# Reading a Nanobody Interface on ThiS, One Variant at a Time

The surface covered here belongs to ThiS, the thiamine biosynthesis protein from Bacillaceae. It is a mixed patch: greasy side chains on neighboring strands, acidic residues around them, and a glycine-rich tail at the edge. The binder is a nanobody. Its structures and the outcomes of its mutations are all computed; nothing here has been measured.

Target sequence: MKLKINGDVVQVPDALKSVKELLEHLKLNDQIIIAEVNEEIIQNEKQNNTQIKENDKIELVRFVGGG

Starting binder sequence: EVQLQASGGGLVQPGGSLRLSCAASGITVSTYAMSWYRQAPGKQREVVATITRSGNTIYQDSVEGRFTISRDMAKNTVYLQMNSLKPEDTAVYFCNANKYYRGFKDYWGQGTQVTVSS

Co-folded model of the target and the binder:
Amino acid sequence: MKLKINGDVVQVPDALKSVKELLEHLKLNDQIIIAEVNEEIIQNEKQNNTQIKENDKIELVRFVGGG
Amino acid sequence: EVQLQASGGGLVQPGGSLRLSCAASGITVSTYAMSWYRQAPGKQREVVATITRSGNTIYQDSVEGRFTISRDMAKNTVYLQMNSLKPEDTAVYFCNANKYYRGFKDYWGQGTQVTVSS
């Protein structure tokens, strides 16, 4: 499936179902990442339950350090 | 060349206000997540406020209701309005631009000192 990540079209496996699985695919699972899906901020505890689909607009924001 | 020029720091009494500015060149602020971080002596750098590309804002709990992040697209500048300042807000404040493109890219400004003291 195709996603729009930070304005860039990215091809990812169709088997990815959630924001958390997307972050694991991108090798970001050890970092503090805030995800925004279709302009809605996804709280960390909801990343595993937030579905992704074809043409979703995703923004990933990394926080450096403990915050 | 990307530059983030932070300014507006200073010495202020408890309860006072300051407005920090982060003037950007080499990037357009609306295409990045823009953040303010702070670092107090002997502490780790921490994020205090973020404005996402879509305009959503995220605040550290300790500053929510007191600080406001904003941006001016015409001036390519990000602001941090700091109200009801407390001694624990004393730190060097840094501007950050952050974007995921084949990994994360971060740009940092030099810090501006904020000191809240009687």
């Amino acid at each position: 499936m195709k996603l729009k990540i930070n304005g860039d079209v990215v091809q990812v496996p169709d088997a990815l179902k959630s924001v958390k699985e997307l972050l694991e695919h991108l090798k970001l699972n050890d970092q503090i990442i805030i995800a925004e899906v279709n302009e809605e901020i996804i709280q960390n505890e909801k990343q595993n339950n937030t579905q992704i689909k074809e043409n979703d607009k995703i923004e990933l924001v990394r926080f450096v350090g403990g915050g | 060349e990307v530059q983030l020029q932070a300014s507006g720091g200073g010495l202020v009494q408890p309860g006072g206000s300051l407005r920090l500015s982060c003037a950007a060149s080499g990037i357009t602020v609306s295409t990045y997540a823009m953040s303010w971080y702070r670092q107090a002596p002997g502490k780790q750098r921490e994020v205090v406020a973020t404005i996402t590309r879509s305009g959503n804002t995220i605040y550290q709990d300790s500053v929510e209701g007191r600080f406001t992040i904003s941006r001016d697209m015409a001036k390519n500048t990000v602001y941090l309005q700091m109200n009801s300042l407390k001694p624990e807000d004393t730190a060097v404040y840094f501007c950050n631009a952050n974007k995921y493109y084949r990994g994360f890219k971060d740009y940092w400004g030099q810090g501006t000192q904020v000191t809240v003291s009687s």

Numbering runs sequentially along each chain. On the target, Ile33, Ile34, Leu60, Val61 and Phe63 offer greasy contact, with Leu28 and Ile41 nearby. Glu36, Glu39, Glu59 and Asp8 bring negative charge, and Arg62 brings positive charge. The binder meets them with its three CDR loops and a few framework residues. The starting design is the first incumbent, and a variant replaces it only if it is predicted to be better.

## 1. T52Y and N98Q

Q: Binder Thr52, in CDR2, hydrogen-bonds to target Glu36. Asn98, in CDR3, hydrogen-bonds to the backbone of Arg62. What happens when both side chains grow?

A: A predicted gain, so this variant becomes the incumbent. Tyr52 now hydrogen-bonds to the backbone of Ile34 and packs against Glu36, Ile41 and Val61. Gln98 keeps its bond and also packs against Arg62. The larger, aromatic Tyr52 probably helps by covering more surface, though the two mutations are not separated.

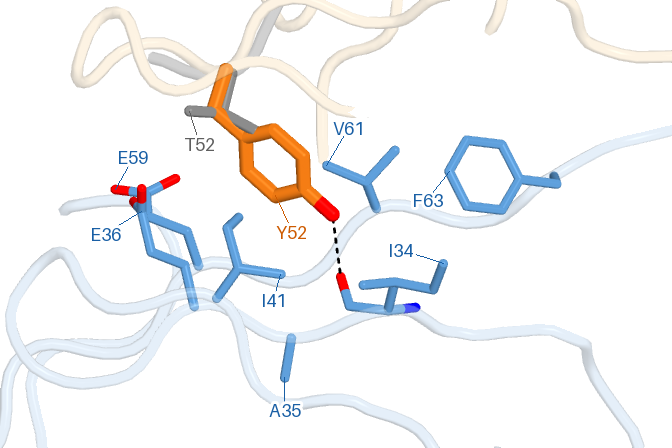
Close-up of T52Y, old side chain gray and new one orange, with blue target residues including Ile34, Glu36, Ile41 and Val61. Throughout, dashed lines are the polar contacts of just the one model drawn; the description keeps to bonds found in a majority of the models.

## 2. A33G, I58N and Y100R

Q: Ala33 rests on target Val61, Ile58 on Ile34, Ile41 and Phe63, and Tyr100 on Ile5, Asn6 and Leu28. Can the binder trade these for glycine, asparagine and arginine?

A: The combination is computed to be strongly unfavorable, and the incumbent stays. The model finds no reliable placement for this variant, so its new contacts cannot be read. One likely factor is I58N, which puts a polar side chain among greasy neighbors.

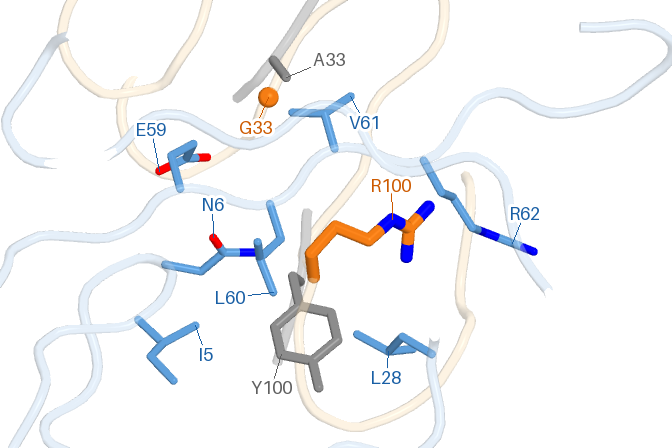
Close-up of Y100R and A33G, with target residues including Ile5, Asn6, Leu28 and Val61.

## 3. T31N, Y100R and Y101S

Q: Thr31, in CDR1, has no steady contact with the target. Tyr100 packs against Ile5, Asn6 and Leu28, and Tyr101 against Asp8. What if they become asparagine, arginine and serine?

A: This variant brings a predicted gain and is the new incumbent. Asn31 still has no steady contact, Arg100 keeps only Asn6, and Ser101 just grazes Asp8. Arg53 also loses its hydrogen bond to the backbone of Asn6. With fewer contacts on show, the interface does not explain the gain. It does suggest that Y100R was not enough by itself to sink the previous variant.

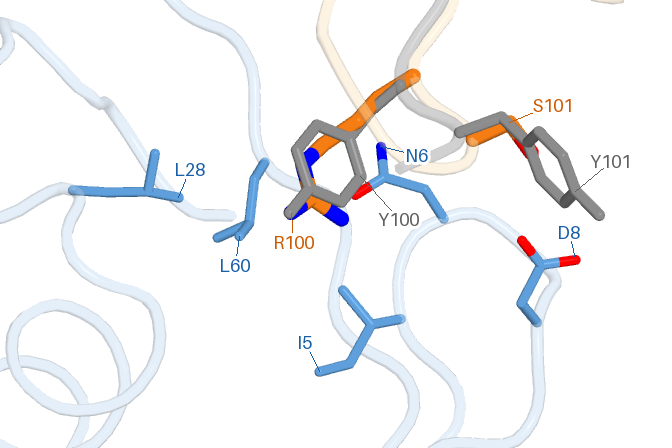
Close-up of Y100R and Y101S, with target residues Ile5, Asn6, Asp8, Leu28 and Leu60.

## 4. T50P and D106S

Q: Thr50 packs against target Phe63, while Asp106 forms a salt bridge with Arg62. Do proline and serine serve as well?

A: A large predicted loss; the incumbent is kept. Pro50 still packs against Phe63, but Ser106 has no steady contact. Gln98 shifts toward Leu60 and Val61, and Arg100 leaves Asn6. The likely reason is that uncharged serine cannot replace the salt bridge to Arg62.

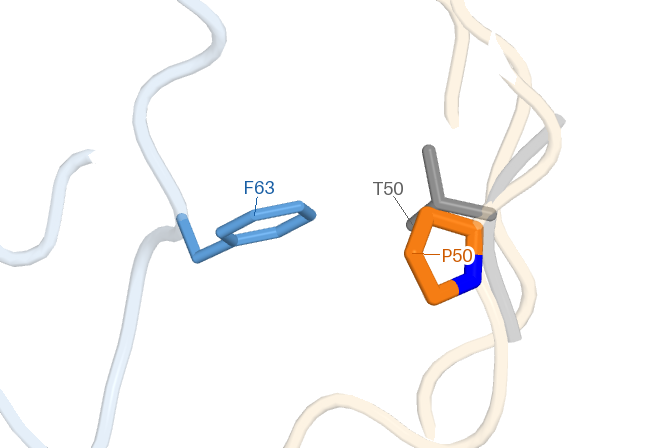
Close-up of T50P beside target Phe63.

## 5. N56H and D106N

Q: Asn56 hydrogen-bonds to Glu36 and to the backbone of Glu39, and packs against Ile41. Asp106 holds its salt bridge with Arg62. What do histidine and asparagine do here?

A: Together they are computed to be highly unfavorable, so the incumbent stands. The variant has no dependable modelled pose, which leaves its contacts unknown. Asparagine is close to aspartate in size but carries no charge, so loss of the salt bridge is again a plausible cause. N56H may contribute too.

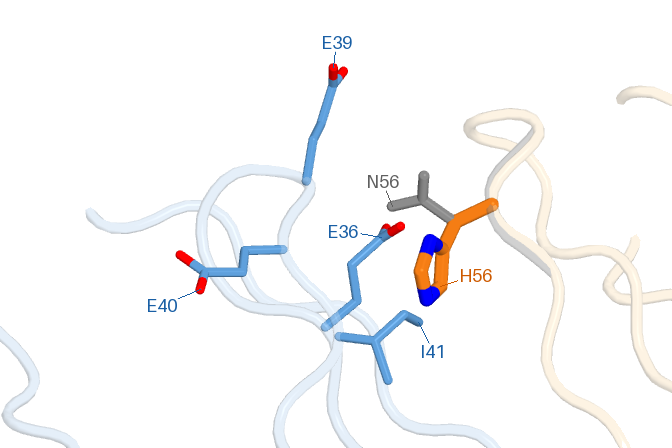
Close-up of N56H, the variant laid onto the earlier design's pose, with target residues Glu36, Glu39, Glu40 and Ile41.

## 6. T50S and F104L

Q: Thr50 touches Phe63. Phe104, in CDR3, packs against Leu28, Ile33, Leu60, Val61 and Arg62. Is a smaller side chain at each position enough?

A: The model predicts a severe loss, and the incumbent does not change. Ser50 only skims Phe63, and Leu104 keeps little beyond a faint touch on Arg62. Arg100 gains a salt bridge with Asp8 but leaves Asn6. Leucine is greasy but has no aromatic ring, so it probably fills this site less well.

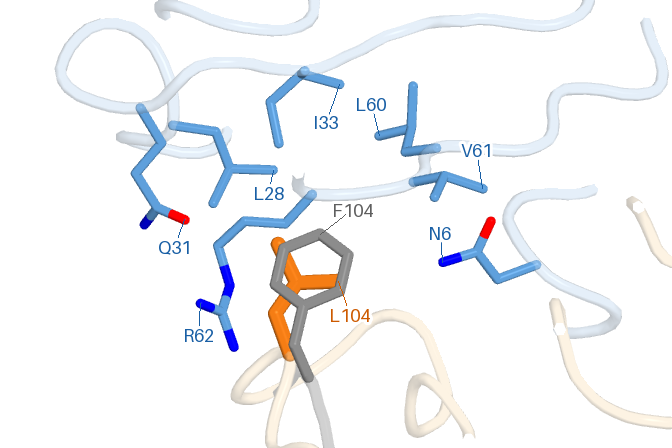
Close-up of F104L, with target residues including Leu28, Ile33, Leu60, Val61 and Arg62.

## 7. R53T and F104Y

Q: Arg53 forms a salt bridge with Glu59, and Phe104 sits among the same greasy residues as before. What if threonine replaces the first and tyrosine, which keeps the ring, the second?

A: Far worse, by prediction, and the incumbent remains. Thr53 still hydrogen-bonds to Glu59, through both backbone and side chain, but the salt bridge is gone. Tyr104 has only slight contact with Arg62. Tyrosine's added hydroxyl is probably a poor match for greasy surroundings, though R53T may share the blame.

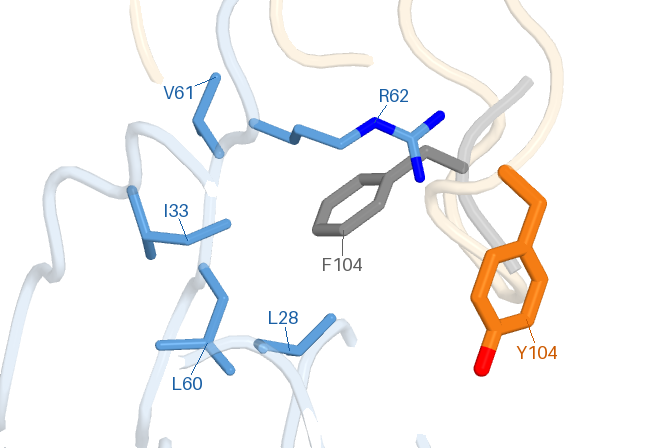
Close-up of F104Y, with target residues Leu28, Ile33, Leu60, Val61 and Arg62.

## 8. Y52K and N56F

Q: Tyr52 bonds to the backbone of Ile34 and packs against Glu36, Ile41 and Val61. Asn56 bonds to Glu36 and the backbone of Glu39, and touches Ile41. Could lysine and phenylalanine take over?

A: This pair is computed to be very unfavorable; the incumbent holds. No trustworthy pose emerges, so the new contacts stay unknown. One likely problem is that phenylalanine's side chain cannot make the hydrogen bonds that Asn56 makes.

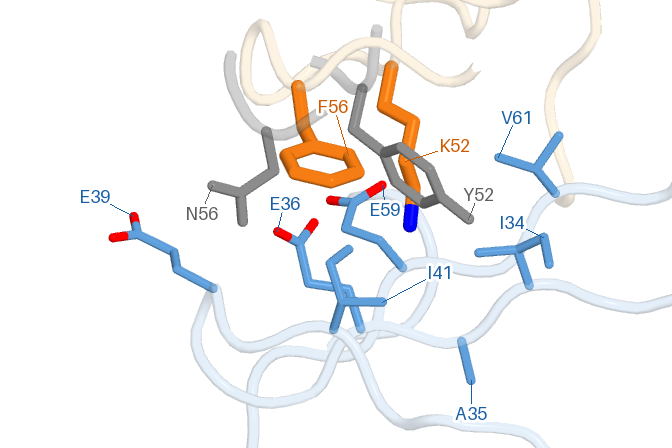
Close-up of Y52K and N56F, with target residues including Ile34, Glu36, Glu39, Ile41 and Val61.

## 9. Y52K, S54E and N56T

Q: Lysine is placed at 52 again, now with threonine for Asn56 and glutamate for Ser54, which hydrogen-bonds to Glu36 and packs against Glu39. Does this set fit better?

A: Another large predicted loss leaves the incumbent in place. Here too the modelled placement is unreliable. S54E likely hurts by bringing negative charge toward Glu36 and Glu39, but three mutations arrive at once and none can be singled out.

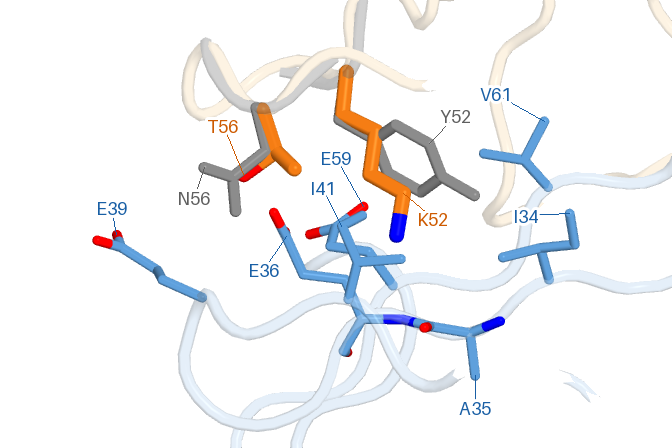
Close-up of Y52K and N56T, the variant laid onto the earlier design's pose, with target residues including Ile34, Glu36, Glu39 and Ile41.

## 10. Y52G and R53W

Q: Tyr52 has its contacts with Ile34, Glu36, Ile41 and Val61, and Arg53 its salt bridge with Glu59. What if the bulk moves one position along, with glycine at 52 and tryptophan at 53?

A: The predicted loss is large, and the incumbent survives. Gly52 has no steady contact. Trp53 packs against Glu59 and Val61, while Arg100 picks up a salt bridge with Glu59 but lies close to the target's like-charged Lys57. Trp53 probably cannot stand in for both the lost tyrosine and the lost positive charge.

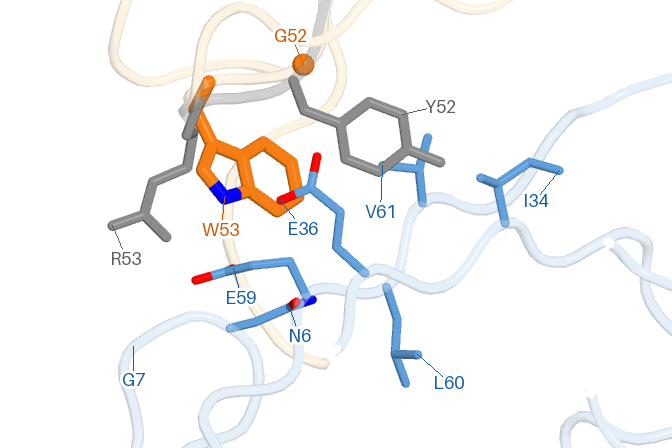
Close-up of Y52G and R53W, with target residues including Ile34, Glu36, Glu59 and Val61.

## 11. R102G and K105I

Q: Arg102 and Lys105, both in CDR3, have no steady contact with the target. Does it matter if they become glycine and isoleucine?

A: It does: the variant is predicted to be better and becomes the incumbent. Gly102 comes just within reach of Asp8, Ile105 still touches nothing steadily, and Arg100 now also packs against Leu60. These small changes do not clearly explain the gain.

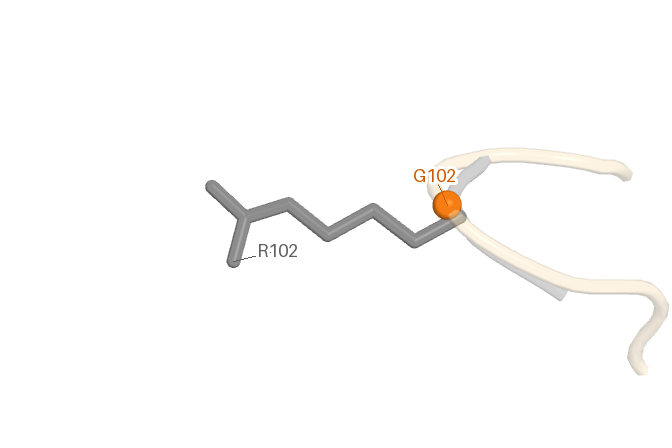
Close-up of R102G; no target residue is close enough to be drawn.

## 12. Y52T and Q98N

Q: Tyr52 and Gln98, which bonds to the backbone of Arg62 and packs against that residue, both return to the starting design's side chains. How does the present incumbent take it?

A: Badly, according to the model: a large loss, with the incumbent retained. Thr52 reaches only Glu36, Asn98 keeps its hydrogen bond but not its packing, and Ile58 loses Phe63. The shorter side chains probably cover too little surface.

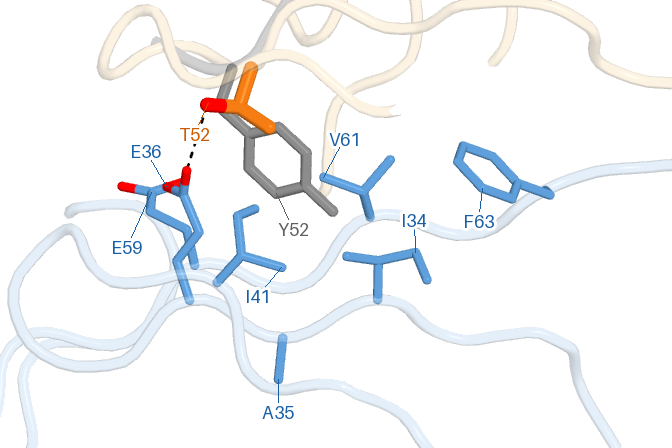
Close-up of Y52T, with target residues including Ile34, Glu36, Ile41, Val61 and Phe63.

## 13. Y52T and R100Y

Q: Threonine is tried at 52 once more, while Arg100, which packs against Asn6 and Leu60, returns to tyrosine. Can an aromatic ring at 100 make up the difference?

A: Computed to be markedly unfavorable, this variant leaves the incumbent untouched. Tyr100 does spread over Ile5, Asn6, Leu26, Leu28 and Leu60, but Thr52 is again limited to Glu36. The added contact at 100 evidently does not rescue the pair, whose separate effects remain unknown.

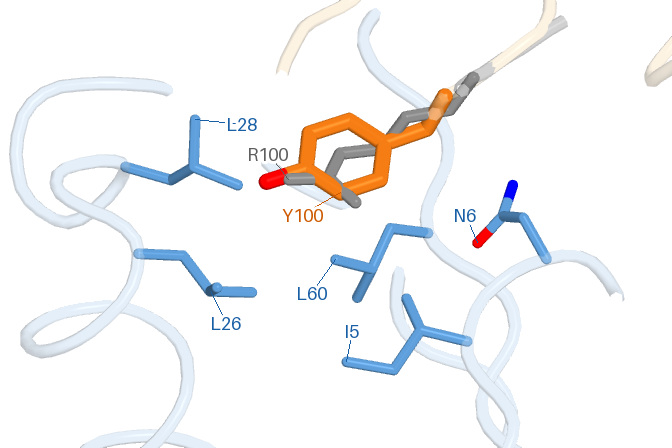
Close-up of R100Y, with target residues Ile5, Asn6, Leu26, Leu28 and Leu60.

## 14. Y52M and G102D

Q: Methionine is long and greasy, so it might preserve Tyr52's packing. Aspartate replaces Gly102, which barely meets Asp8. What follows?

A: A predicted loss, plain but less severe than the one before, and the incumbent stays. Met52 does keep Glu36, Ile41 and Val61, but not the hydrogen bond to the backbone of Ile34, which its side chain is poorly suited to make. Asp102 has no steady contact, so its share is unclear.

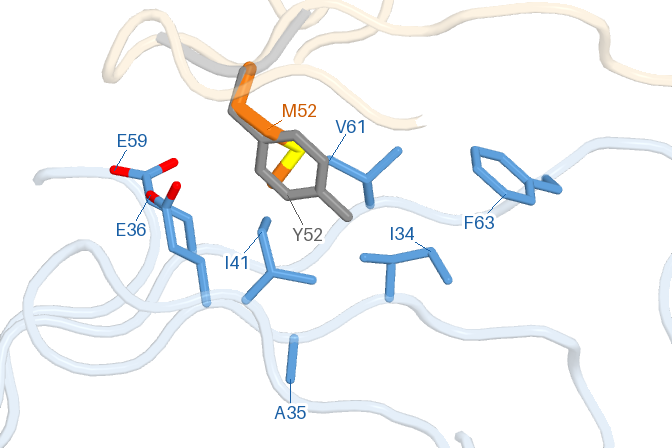
Close-up of Y52M, with target residues including Ile34, Glu36, Ile41 and Val61.

## 15. T50I and F104K

Q: Thr50 packs against Phe63, and Phe104 against Leu28, Ile33, Leu60, Val61 and Arg62. What if isoleucine and lysine replace them?

A: The incumbent stays after a heavy predicted loss. Ile50 turns to Val61, Lys104 finds no steady partner, and Ala33 and Ile58 lose contacts as well. A charged lysine is probably unsuited to greasy surroundings, and it shares Arg62's positive charge.

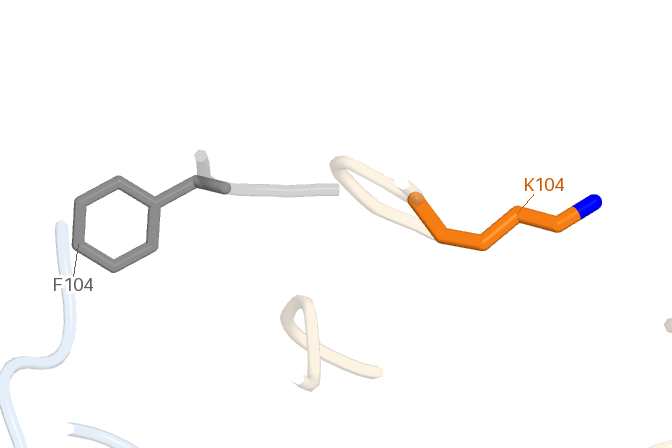
Close-up of F104K, the old binder laid onto the new pose; no target residue is close enough to be drawn.

## 16. Y52N and R100K

Q: Asparagine replaces Tyr52, and lysine replaces Arg100, preserving its positive charge. Is that close enough?

A: Not in the model, which gives a large loss and keeps the incumbent. Lys100 still packs against Asn6 and Leu60. Asn52 bonds to and packs against Glu36 but gives up Ile34, Ile41 and Val61, so the missing aromatic bulk is the likelier problem.

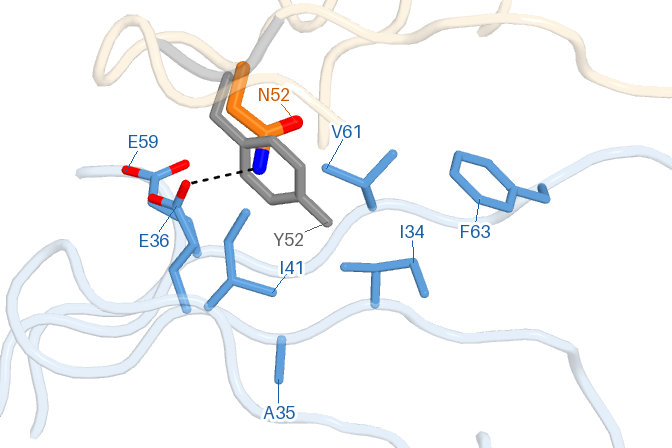
Close-up of Y52N, with target residues including Ile34, Glu36, Ile41 and Val61.

## 17. T50A and Y52R

Q: Alanine trims Thr50, which touches Phe63, and long, charged arginine replaces Tyr52. Can reach substitute for a ring?

A: The answer is a large predicted loss, and the incumbent is unchanged. Yet Ala50 still packs against Phe63, and Arg52 hydrogen-bonds to the backbones of Ile34 and Glu59 while packing against Ile34, Glu36 and Val61. Only Ile41 is lost, so the contacts do not fully explain the result.

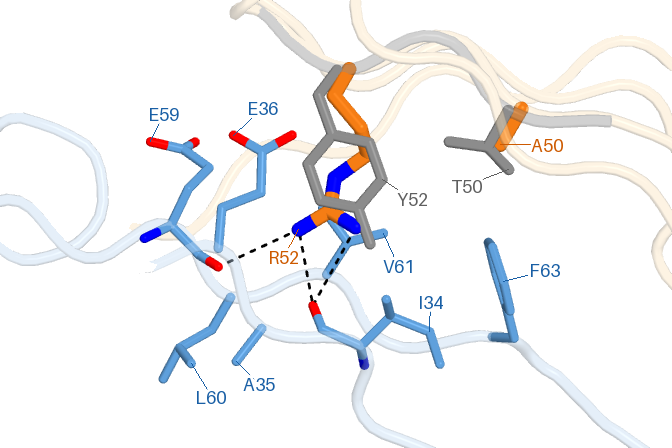
Close-up of Y52R and T50A, with target residues including Ile34, Glu36, Glu59, Val61 and Phe63.

## 18. S54H and S101V

Q: Ser54 bonds to Glu36 and packs against Glu39, and Ser101 now hydrogen-bonds to Asp8. What do histidine and valine change?

A: Both together are computed to be very unfavorable, and the incumbent stands. His54 keeps its bond to Glu36 but packs against Glu59 instead of Glu39. Val101 has no steady contact, probably because its greasy side chain cannot hydrogen-bond to Asp8.

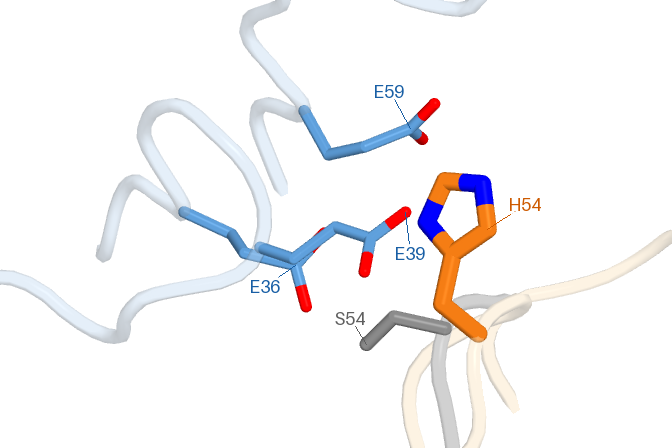
Close-up of S54H, with target residues Glu36, Glu39 and Glu59.

## The final design

The best design is the variant carrying R102G and K105I on top of the earlier accepted mutations. It is predicted to be far better than the starting design.

Final binder sequence: EVQLQASGGGLVQPGGSLRLSCAASGITVSNYAMSWYRQAPGKQREVVATIYRSGNTIYQDSVEGRFTISRDMAKNTVYLQMNSLKPEDTAVYFCNAQKRSGGFIDYWGQGTQVTVSS

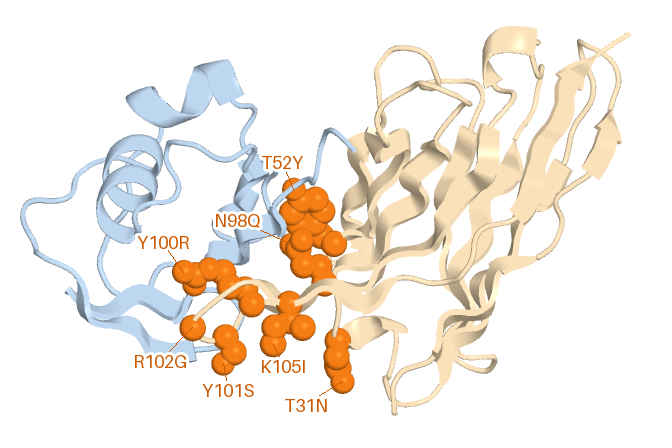
The whole final complex, target pale blue and binder pale orange, with side chains that differ from the start shown as orange spheres.

## What this target wants from a binder

The predictions favor tyrosine at 52, where it combines packing with a hydrogen bond to the backbone of Ile34. Threonine, lysine, glycine, methionine, asparagine and arginine all lose there, though always alongside another mutation. They also favor phenylalanine at 104, against the greasy cluster from Leu28 to Val61; leucine, tyrosine and lysine all fail in company.

Around that core, charge and polarity should match the target. Keep aspartate at 106 for Arg62, arginine at 53 for Glu59, and small or hydrogen-bonding side chains at 54 and 56 near Glu36 and Glu39. Avoid adding negative charge there. Threonine at 50 is best left alone, as every replacement comes with a loss, and glutamine at 98 looks sensible beside Arg62.

Some lessons are looser. Arginine at 100 and serine at 101 belong to the best design, but their separate effects are unresolved. The gain from changing 102 and 105 is a reminder that positions with little contact can still matter, and that counting contacts alone does not predict the outcome.